Nanobody substitutions against a histidine phosphatase family protein

The surface covered by this nanobody was a largely hydrophobic patch on a histidine phosphatase family protein from Candidatus Uhrbacteria, where a helix met several strands and their neighboring loops. Every structure and binding outcome below came from computation, not experiment.

Target sequence: MSKRTVYLVLVRHTQTDHNAEHRYSGAREDVPLNETGLEQARGLANTLGLLRLSFEPVWCSDLIRTQQVGRIIAGLVDRRLVLDPRLREVDIGQMGGLIKNEALARFPEPHFRTSSSDFDFTSIGGESRTQVVARLQACFDQILETYGAPDDENAVFVIVISHGTALRIMLEELGINPPVLHEQGGFQTICYSKEVDND

Starting nanobody: QVQLQESGGGLVQPGGSLRLSCAASGRIDDSYFVSWFRQAPGKEREFVATAFESFGFRFYADSVQGRFTVSRDNAKNTVYLQMNSLKPEDTAVYYCAIINLGGELSNLVYWGQGTQVTVSS

Here is the predicted structure of the unmutated complex.
Amino acid sequence: MSKRTVYLVLVRHTQTDHNAEHRYSGAREDVPLNETGLEQARGLANTLGLLRLSFEPVWCSDLIRTQQVGRIIAGLVDRRLVLDPRLREVDIGQMGGLIKNEALARFPEPHFRTSSSDFDFTSIGGESRTQVVARLQACFDQILETYGAPDDENAVFVIVISHGTALRIMLEELGINPPVLHEQGGFQTICYSKEVDND
Amino acid sequence: QVQLQESGGGLVQPGGSLRLSCAASGRIDDSYFVSWFRQAPGKEREFVATAFESFGFRFYADSVQGRFTVSRDNAKNTVYLQMNSLKPEDTAVYYCAIINLGGELSNLVYWGQGTQVTVSS
């Protein structure tokens, strides 16, 4: 029995105007970083560059706010950028683009709260928690399959750029509670591994 | 906020050994990367080694691999760089740094003041 392991450097995109305005973006509003967000992304890239870790290609959600962070980081660490829609933020359906208070008034049911452990936006055109976990896990499994190494070899690191709610629920699913990732920007490194049979 | 103080530098002959210390003002969280850098006269600062205690990870620049070892004493909040088989090209000011992975953007890196290592016959 051997274990295949990859270390995931999970990065949440930096500030957009929707973050600053307390407005939901979700997966449908393809909002770019604002100027503060671009400065934050450069700071993250410089910090990651200091680590001098042997990074594989950077994996990144295909939404523009994550692509902007991803291109800055990938450029600085001199690696390719792999875009993957499975890394997108939770699709909150009809709540996308609304000011938070307006959304809460229009969709008062508790399962329309991303903070809920059983959220489900499917009745308004979005995703359930189970659907988001499934696609994130499939993406992490592919990263592990592609880059993972036996535990007795050099550590392999993959930078993964995604979104606040998506990363929070995946970390919770992996038993990491509470997650240490902050609202905008920041990163958290996790060990992702699976047992590999020798037959 | 963490303050760092390096010590243990000095003059040593080629082939000799030194141990550098990096004392922190408070507990070093296991989620931090503790790294060593060096800067030779007229050159840019270069990476030497890093340690990440959460997974027992250690990583070394190619130029020092097999000669340098990072260790840690949690009771003393101190990280060490053991340098063996020293060469003249290891001559530099050595800095330790703490790199915060789960923290706020404004506090990502804390630097020490540096300690001089000179390898000369």

Numbering ran sequentially along each chain, without an antibody scheme. Each candidate was built from and compared with the parent, the best design up to that point.

The first candidate was F59W/G102D/G103N. The binder's Phe59, in CDR2, had rested on target Arg52 and Leu53, while the two CDR3 glycines only grazed the area around target His182. This was predicted to be a poorer binder than the parent. It had no reliable pose, and no single substitution could be blamed.

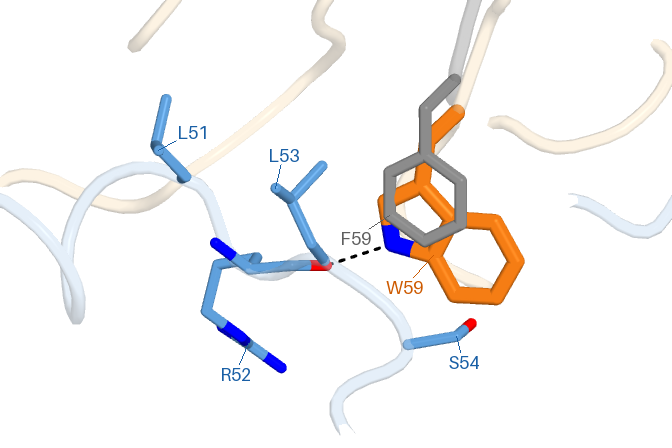
F59W near target Leu51, Arg52 and Leu53, with the old side chain gray, the new one orange and target residues blue. Dashes in these pictures mark polar contacts in a single prediction; the text counts only contacts that most of the models share.

F59A/N100S/L101I changed the same phenylalanine and two CDR3 residues. Binder Asn100 had brushed target Phe187, and Leu101 had held it through both packing and a backbone hydrogen bond. The variant was expected to stick less well than the parent. Its placement was uncertain, leaving the cause unresolved.

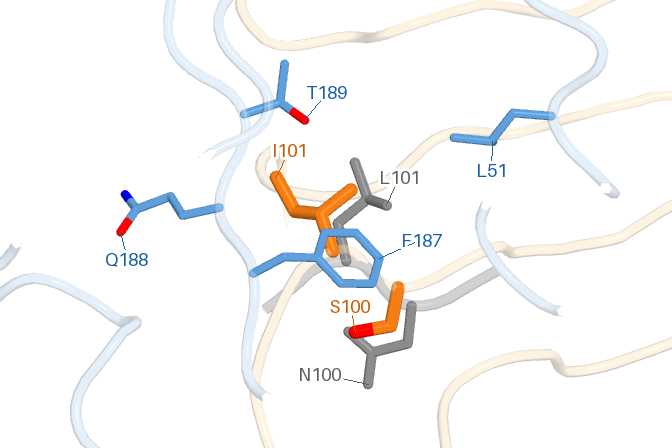
L101I and N100S near target Leu51, Phe187 and Thr189.

I99N replaced a CDR3 isoleucine that lay against target Leu51. Modeling suggested much looser binding than the parent's. No dependable pose emerged, plausibly because a polar amide was a poor substitute for a branched hydrocarbon beside leucine.

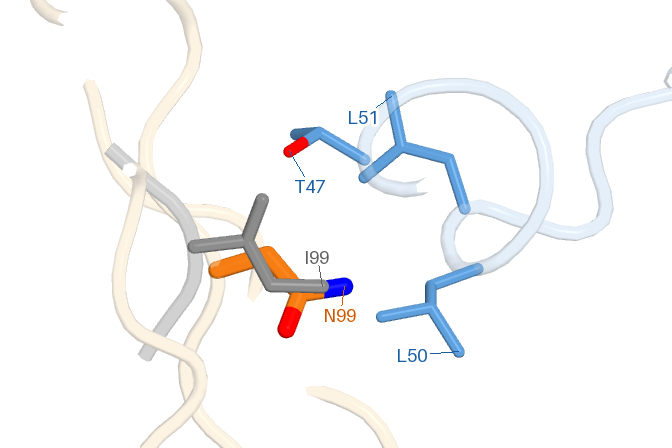
I99N beside target Thr47, Leu50 and Leu51.

F33L altered the CDR1 ring that covered target Leu51 and Leu53. Predicted binding got worse, and the model could not place the binder with confidence. Since leucine was also hydrophobic, the ring's size or flat shape probably mattered.

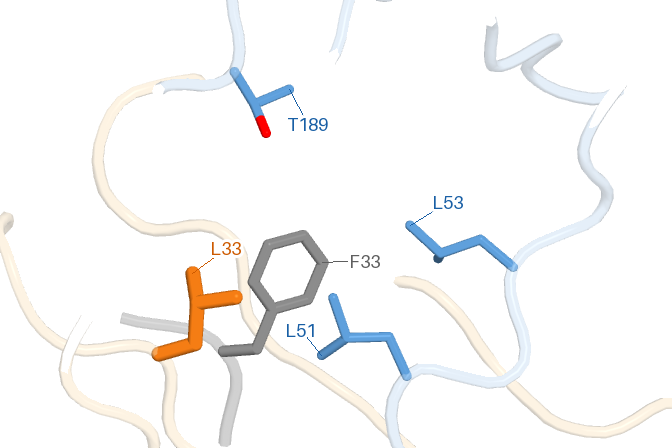
F33L beside target Leu51, Leu53 and Thr189.

E104R reversed the charge of a CDR3 residue that had only skimmed target His182. Computed binding surpassed that of the parent. Arg104 lay against His182, perhaps helped by its longer reach and flat guanidinium group. Binder Val109 gained target Thr47, while binder Leu105 lost target Leu44. This candidate became the parent.

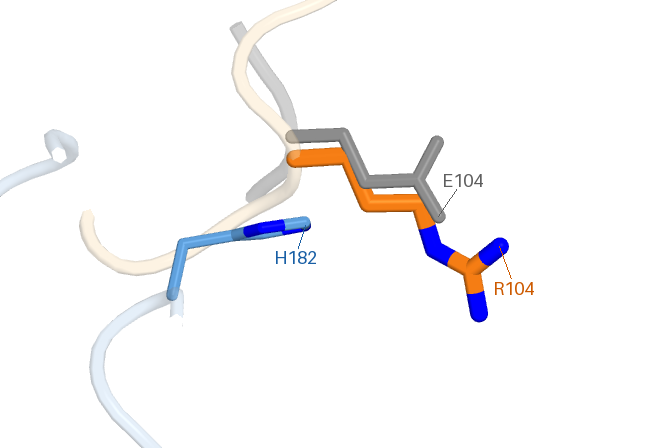
E104R beside target His182.

In F52W/F55R/G102S, binder Phe52 had touched target Thr189, Phe55 had met target Tyr7, Ile190 and Cys191, and Gly102 had grazed target Val180. The combination was predicted to be a poorer binder than the parent. Trp52 added Tyr7 and Phe157, Ser102 hydrogen-bonded to the Thr189 backbone, and CDR3 gained backbone bonds to the target strand. Arg55 lacked the Ile190 contact and Val109 lost Thr47, but the contacts did not clearly explain the decline.

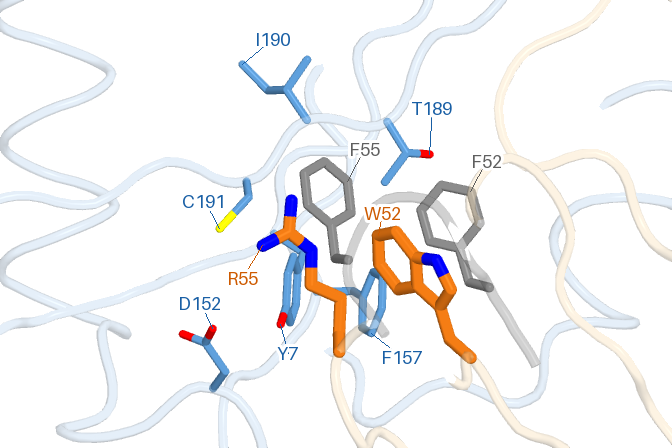
F55R and F52W near target Tyr7, Phe157, Thr189 and Cys191.

I99W put a large ring in place of the binder isoleucine next to target Leu51. This binder was expected to stick far less well than the parent, and it had no credible pose. With both asparagine and tryptophan faring badly, the site seemed to need a hydrophobic side chain of modest size.

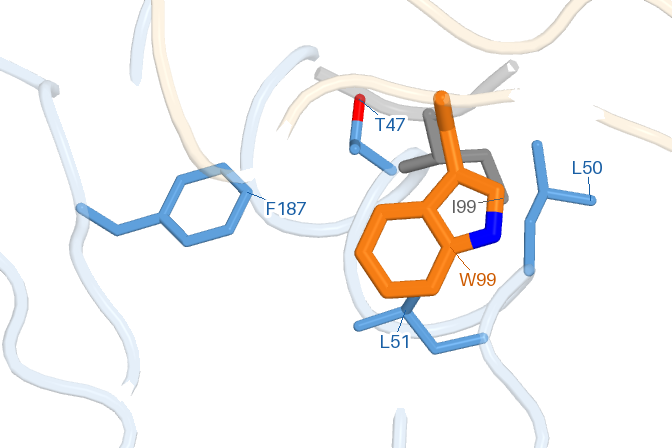
I99W near target Thr47, Leu50, Leu51 and Phe187.

G103A added a methyl group to a CDR3 glycine at the fringe of target His182. The modeled complex suggested looser binding than the parent's. Ala103 made no lasting contact, and binder Val109 lost target Thr47. The methyl may have restricted the loop with nothing gained in this setting.

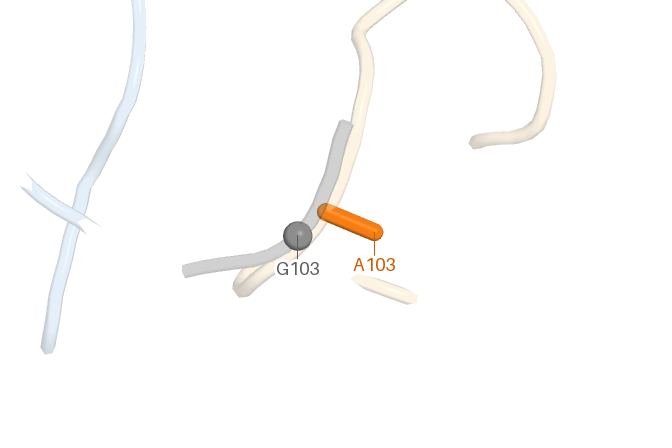
G103A, with no target residue close enough to be drawn.

F55R/G102S/G103A combined substitutions at the binder's ring over target Tyr7, Ile190 and Cys191 and at its two lightly engaged glycines. Predicted binding got better. The pose shifted: Ser102 hydrogen-bonded to the backbone of target Thr189, and Ala103 paired backbone to backbone with target Phe187. Binder Phe52 moved from Thr189 to Tyr7 and Phe157, and Phe33 also reached Phe157, while Arg55 had no stable partner. Because G103A alone had scored worse, its effect evidently depended on the accompanying changes. All three were carried forward.

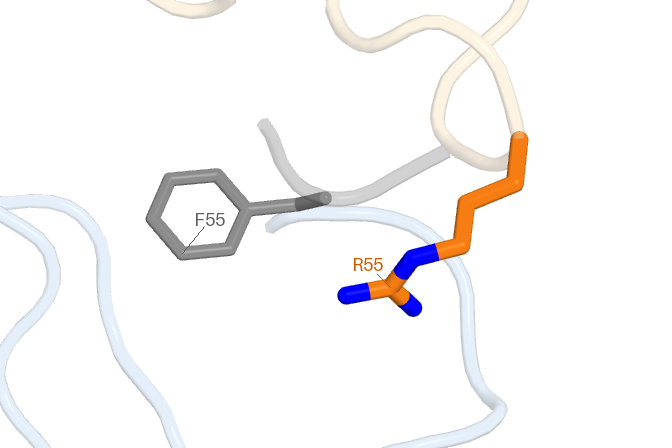
F55R, with the old binder laid onto the new pose and no target residue close enough to be drawn.

F52W next enlarged, on its own, the CDR2 ring now seated against target Tyr7 and Phe157. Computed binding trailed the parent's by a wide margin, with no trustworthy pose. Tryptophan had found room in an earlier candidate, but its bulk may have suited this arrangement poorly.

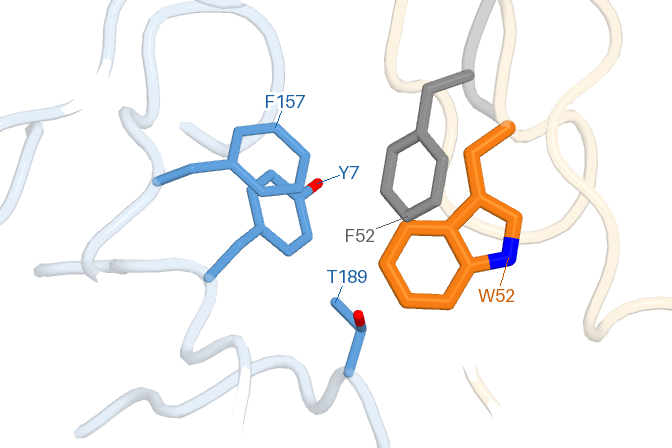
F52W beside target Tyr7, Phe157 and Thr189.

F52W/I99N/L105H changed that ring along with binder Ile99, which touched target Leu50 and Leu51, and Leu105, which lay along target Gln40, Gly43 and Leu44. It was predicted to be a far poorer binder than the parent and could not be placed reliably. The first two substitutions had each been damaging alone, so little could be inferred about His105.

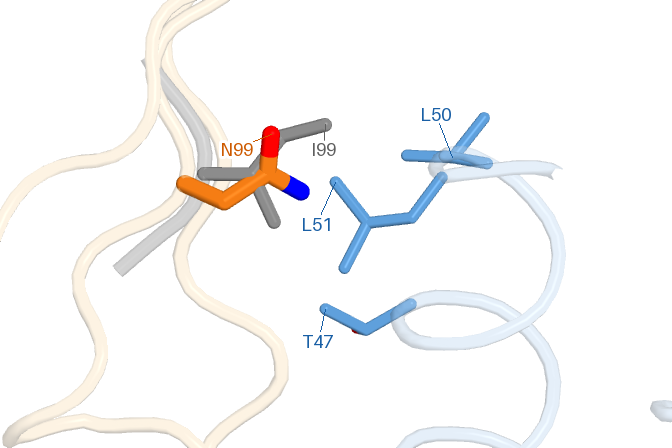
I99N near target Thr47, Leu50 and Leu51, with the variant laid onto the earlier design's pose.

G56N/R104P replaced a CDR2 glycine with no regular partner and an arginine that now only skirted target Val180, His182, Gly185 and Gly186. The variant was expected to stick better than the parent. Asn56 stayed free of the target and Pro104 hardly reached it, but binder Arg55 now lay against target Asp151 and hydrogen-bonded to the backbones of Pro150 and Glu153. The benefit was probably indirect, since either substitution could have limited loop flexibility. Both were kept.

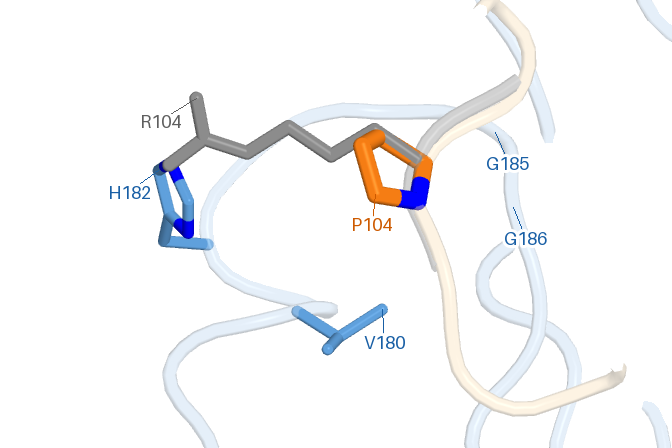
R104P near target Val180, His182, Gly185 and Gly186.

R55H/A103V changed two hydrogen-bonding residues. Binder Arg55 had touched target Tyr7, Asp151 and Ala155 and bonded to the backbones of Pro150, Asp151 and Glu153, while Ala103 had paired with target Phe187. Modeling suggested much looser binding than the parent's. His55 bonded instead to Tyr7 and the Asp152 backbone, and Val103 lost the pairing. A shorter, mostly neutral histidine may have suited the acidic loop less, though the valine could also have been responsible.

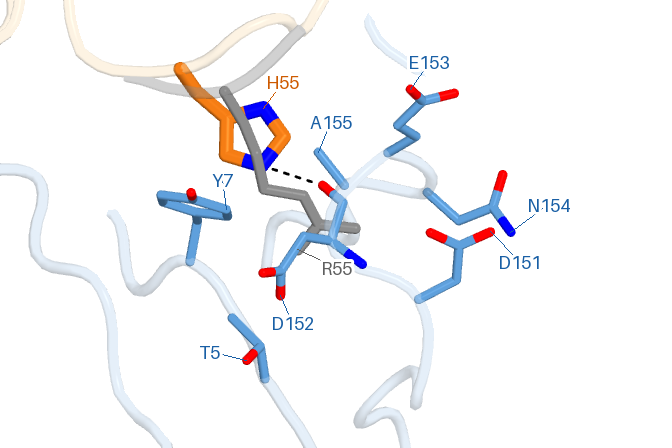
R55H beside target Tyr7, Asp151, Asp152, Glu153 and Ala155.

S31N/F52V/P104Q altered a CDR1 serine that brushed target Thr189, the ring against target Tyr7 and Phe157, and the proline near target Val180 and Gly186. Predicted binding got far worse, and no convincing pose was found. Lost aromatic packing was a plausible cause, but it was not isolated.

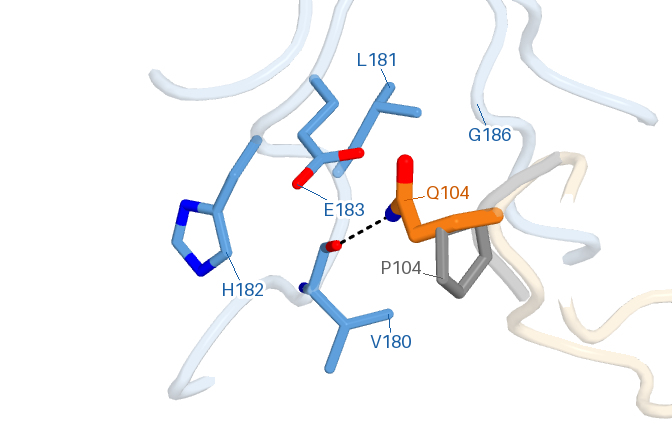
P104Q near target Val180, His182 and Gly186.

F52Q/F57W/I99Y replaced three hydrophobic binder residues. Phe52 had met target Tyr7 and Phe157, Phe57 had covered target Leu53, Asn154, Ala155 and Phe157, and Ile99 had touched target Leu50 and Leu51. Computed binding fell far behind the parent's, with the pose undetermined. Polarity at 52 and extra bulk at 57 or 99 could each have contributed.

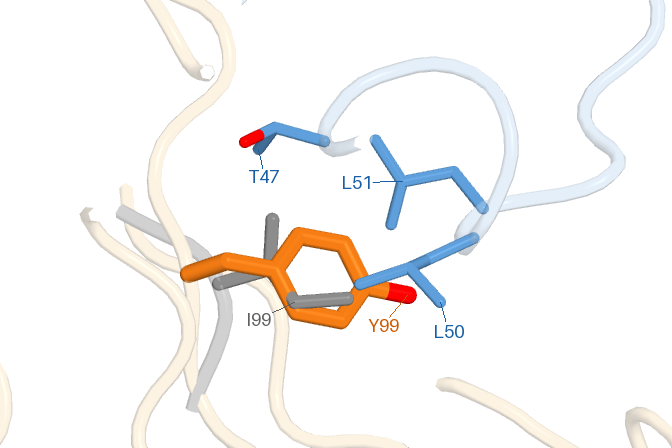
I99Y near target Thr47, Leu50 and Leu51, with the variant laid onto the earlier design's pose.

S31G/F57I/F59I changed the serine near target Thr189 and two CDR2 rings, Phe57 over target Ala155, Phe157 and their neighbors and Phe59 against target Arg52. This was predicted to be a better binder than the parent. Gly31 made no persistent contact, Ile57 kept Ala155 and Phe157, Ile59 settled on Leu53, and binder Pro104 reached target His182. Compact hydrophobic side chains may have fitted more comfortably, although the credit could not be divided. This candidate became the parent.

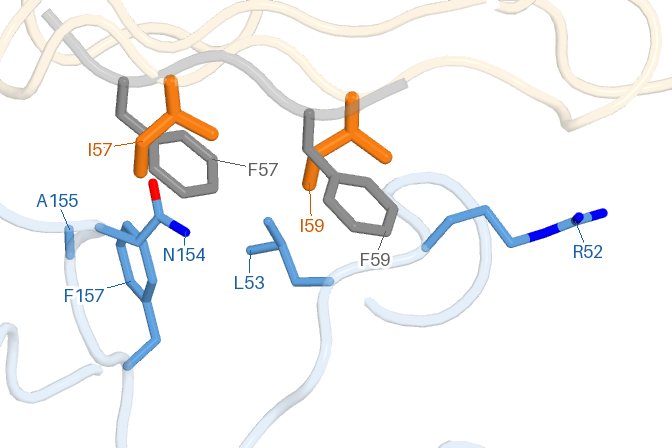
F57I and F59I near target Arg52, Leu53, Ala155 and Phe157.

S35M/R55V replaced a CDR1 serine at the edge of target Leu51 and the arginine bonded to the target's acidic loop. The variant was expected to stick far less well than the parent. Met35 reached Leu51, but Val55 retained only target Tyr7, and binder Ile59 lost target Leu53. Valine's inability to make side-chain hydrogen bonds probably contributed, though methionine could also have disturbed the fit.

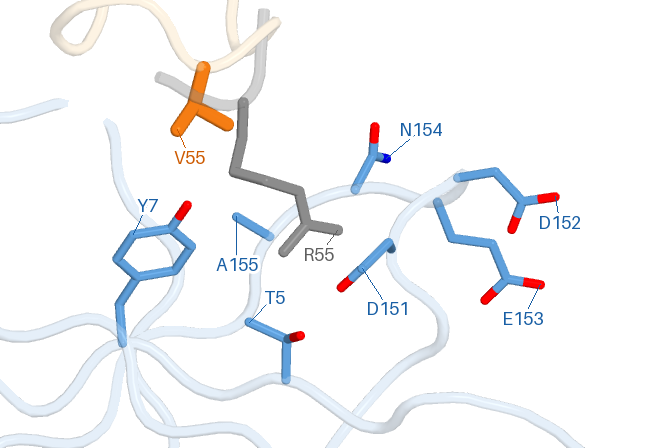
R55V near target Tyr7, Asp151, Glu153 and Ala155.

In F52W/I57P/L108T, binder Phe52 had rested on target Tyr7 and Phe157, Ile57 on Ala155 and Phe157, and CDR3 Leu108 on Thr47 and Phe187. The modeled complex suggested much looser binding than the parent's. Trp52 touched Tyr7 and Thr189, Pro57 touched only Tyr7, and Thr108 scarcely reached the leucine's partners. Binder Arg55 also lost its bonds to target Pro150 and Asp151. Reduced hydrophobic coverage and a distorted CDR2 were both plausible causes.

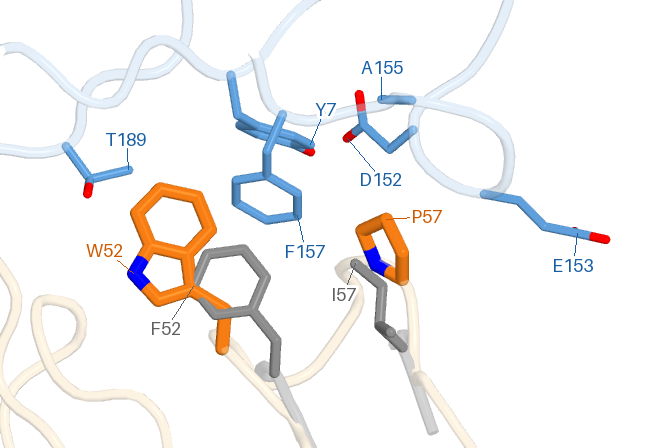
F52W and I57P near target Tyr7, Ala155, Phe157 and Thr189.

The best design overall carried S31G/F55R/G56N/F57I/F59I/G102S/G103A/E104P relative to the start. It was predicted to bind far better than the starting nanobody, with a confidently modeled interface.

Final nanobody: QVQLQESGGGLVQPGGSLRLSCAASGRIDDGYFVSWFRQAPGKEREFVATAFESRNIRIYADSVQGRFTVSRDNAKNTVYLQMNSLKPEDTAVYYCAIINLSAPLSNLVYWGQGTQVTVSS

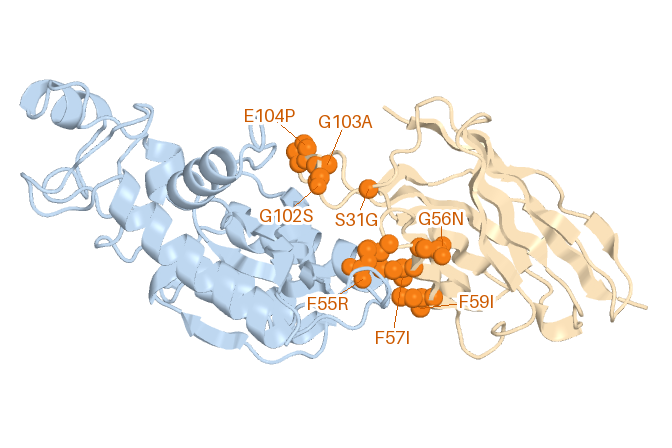
The whole final complex, with the target pale blue, the binder pale orange and side chains that differ from the start as orange spheres.

The predictions favored close hydrophobic cover of the target's Leu50, Leu51, Leu53, Tyr7 and Phe157. On the binder, that meant phenylalanine at 33 and 52 and isoleucine at 99, each supported by single substitutions, with isoleucines at 57 and 59 favored as part of a group. Binder Leu101 sat among target Val9, Leu48, Leu51 and Phe187. Leu105, Leu108 and Val109 lined the target helix, while framework Phe37 and Trp111 met Leu50 and Phe47 met Arg52, although these were not tested individually.

Around that core, the models favored hydrogen bonds to the target's backbone. Binder Leu101, Ser102 and Ala103 engaged the strand at Phe187 and Thr189, with small side chains at 102 and 103, and the long, positive Arg55 reached the acidic loop from Pro150 to Glu153. The predictions argued against polar or bulky residues at 99, leucine at 33 and tryptophan at 52. With less certainty, they also disfavored shortening Arg55 once it had engaged its loop, or placing valine at 103.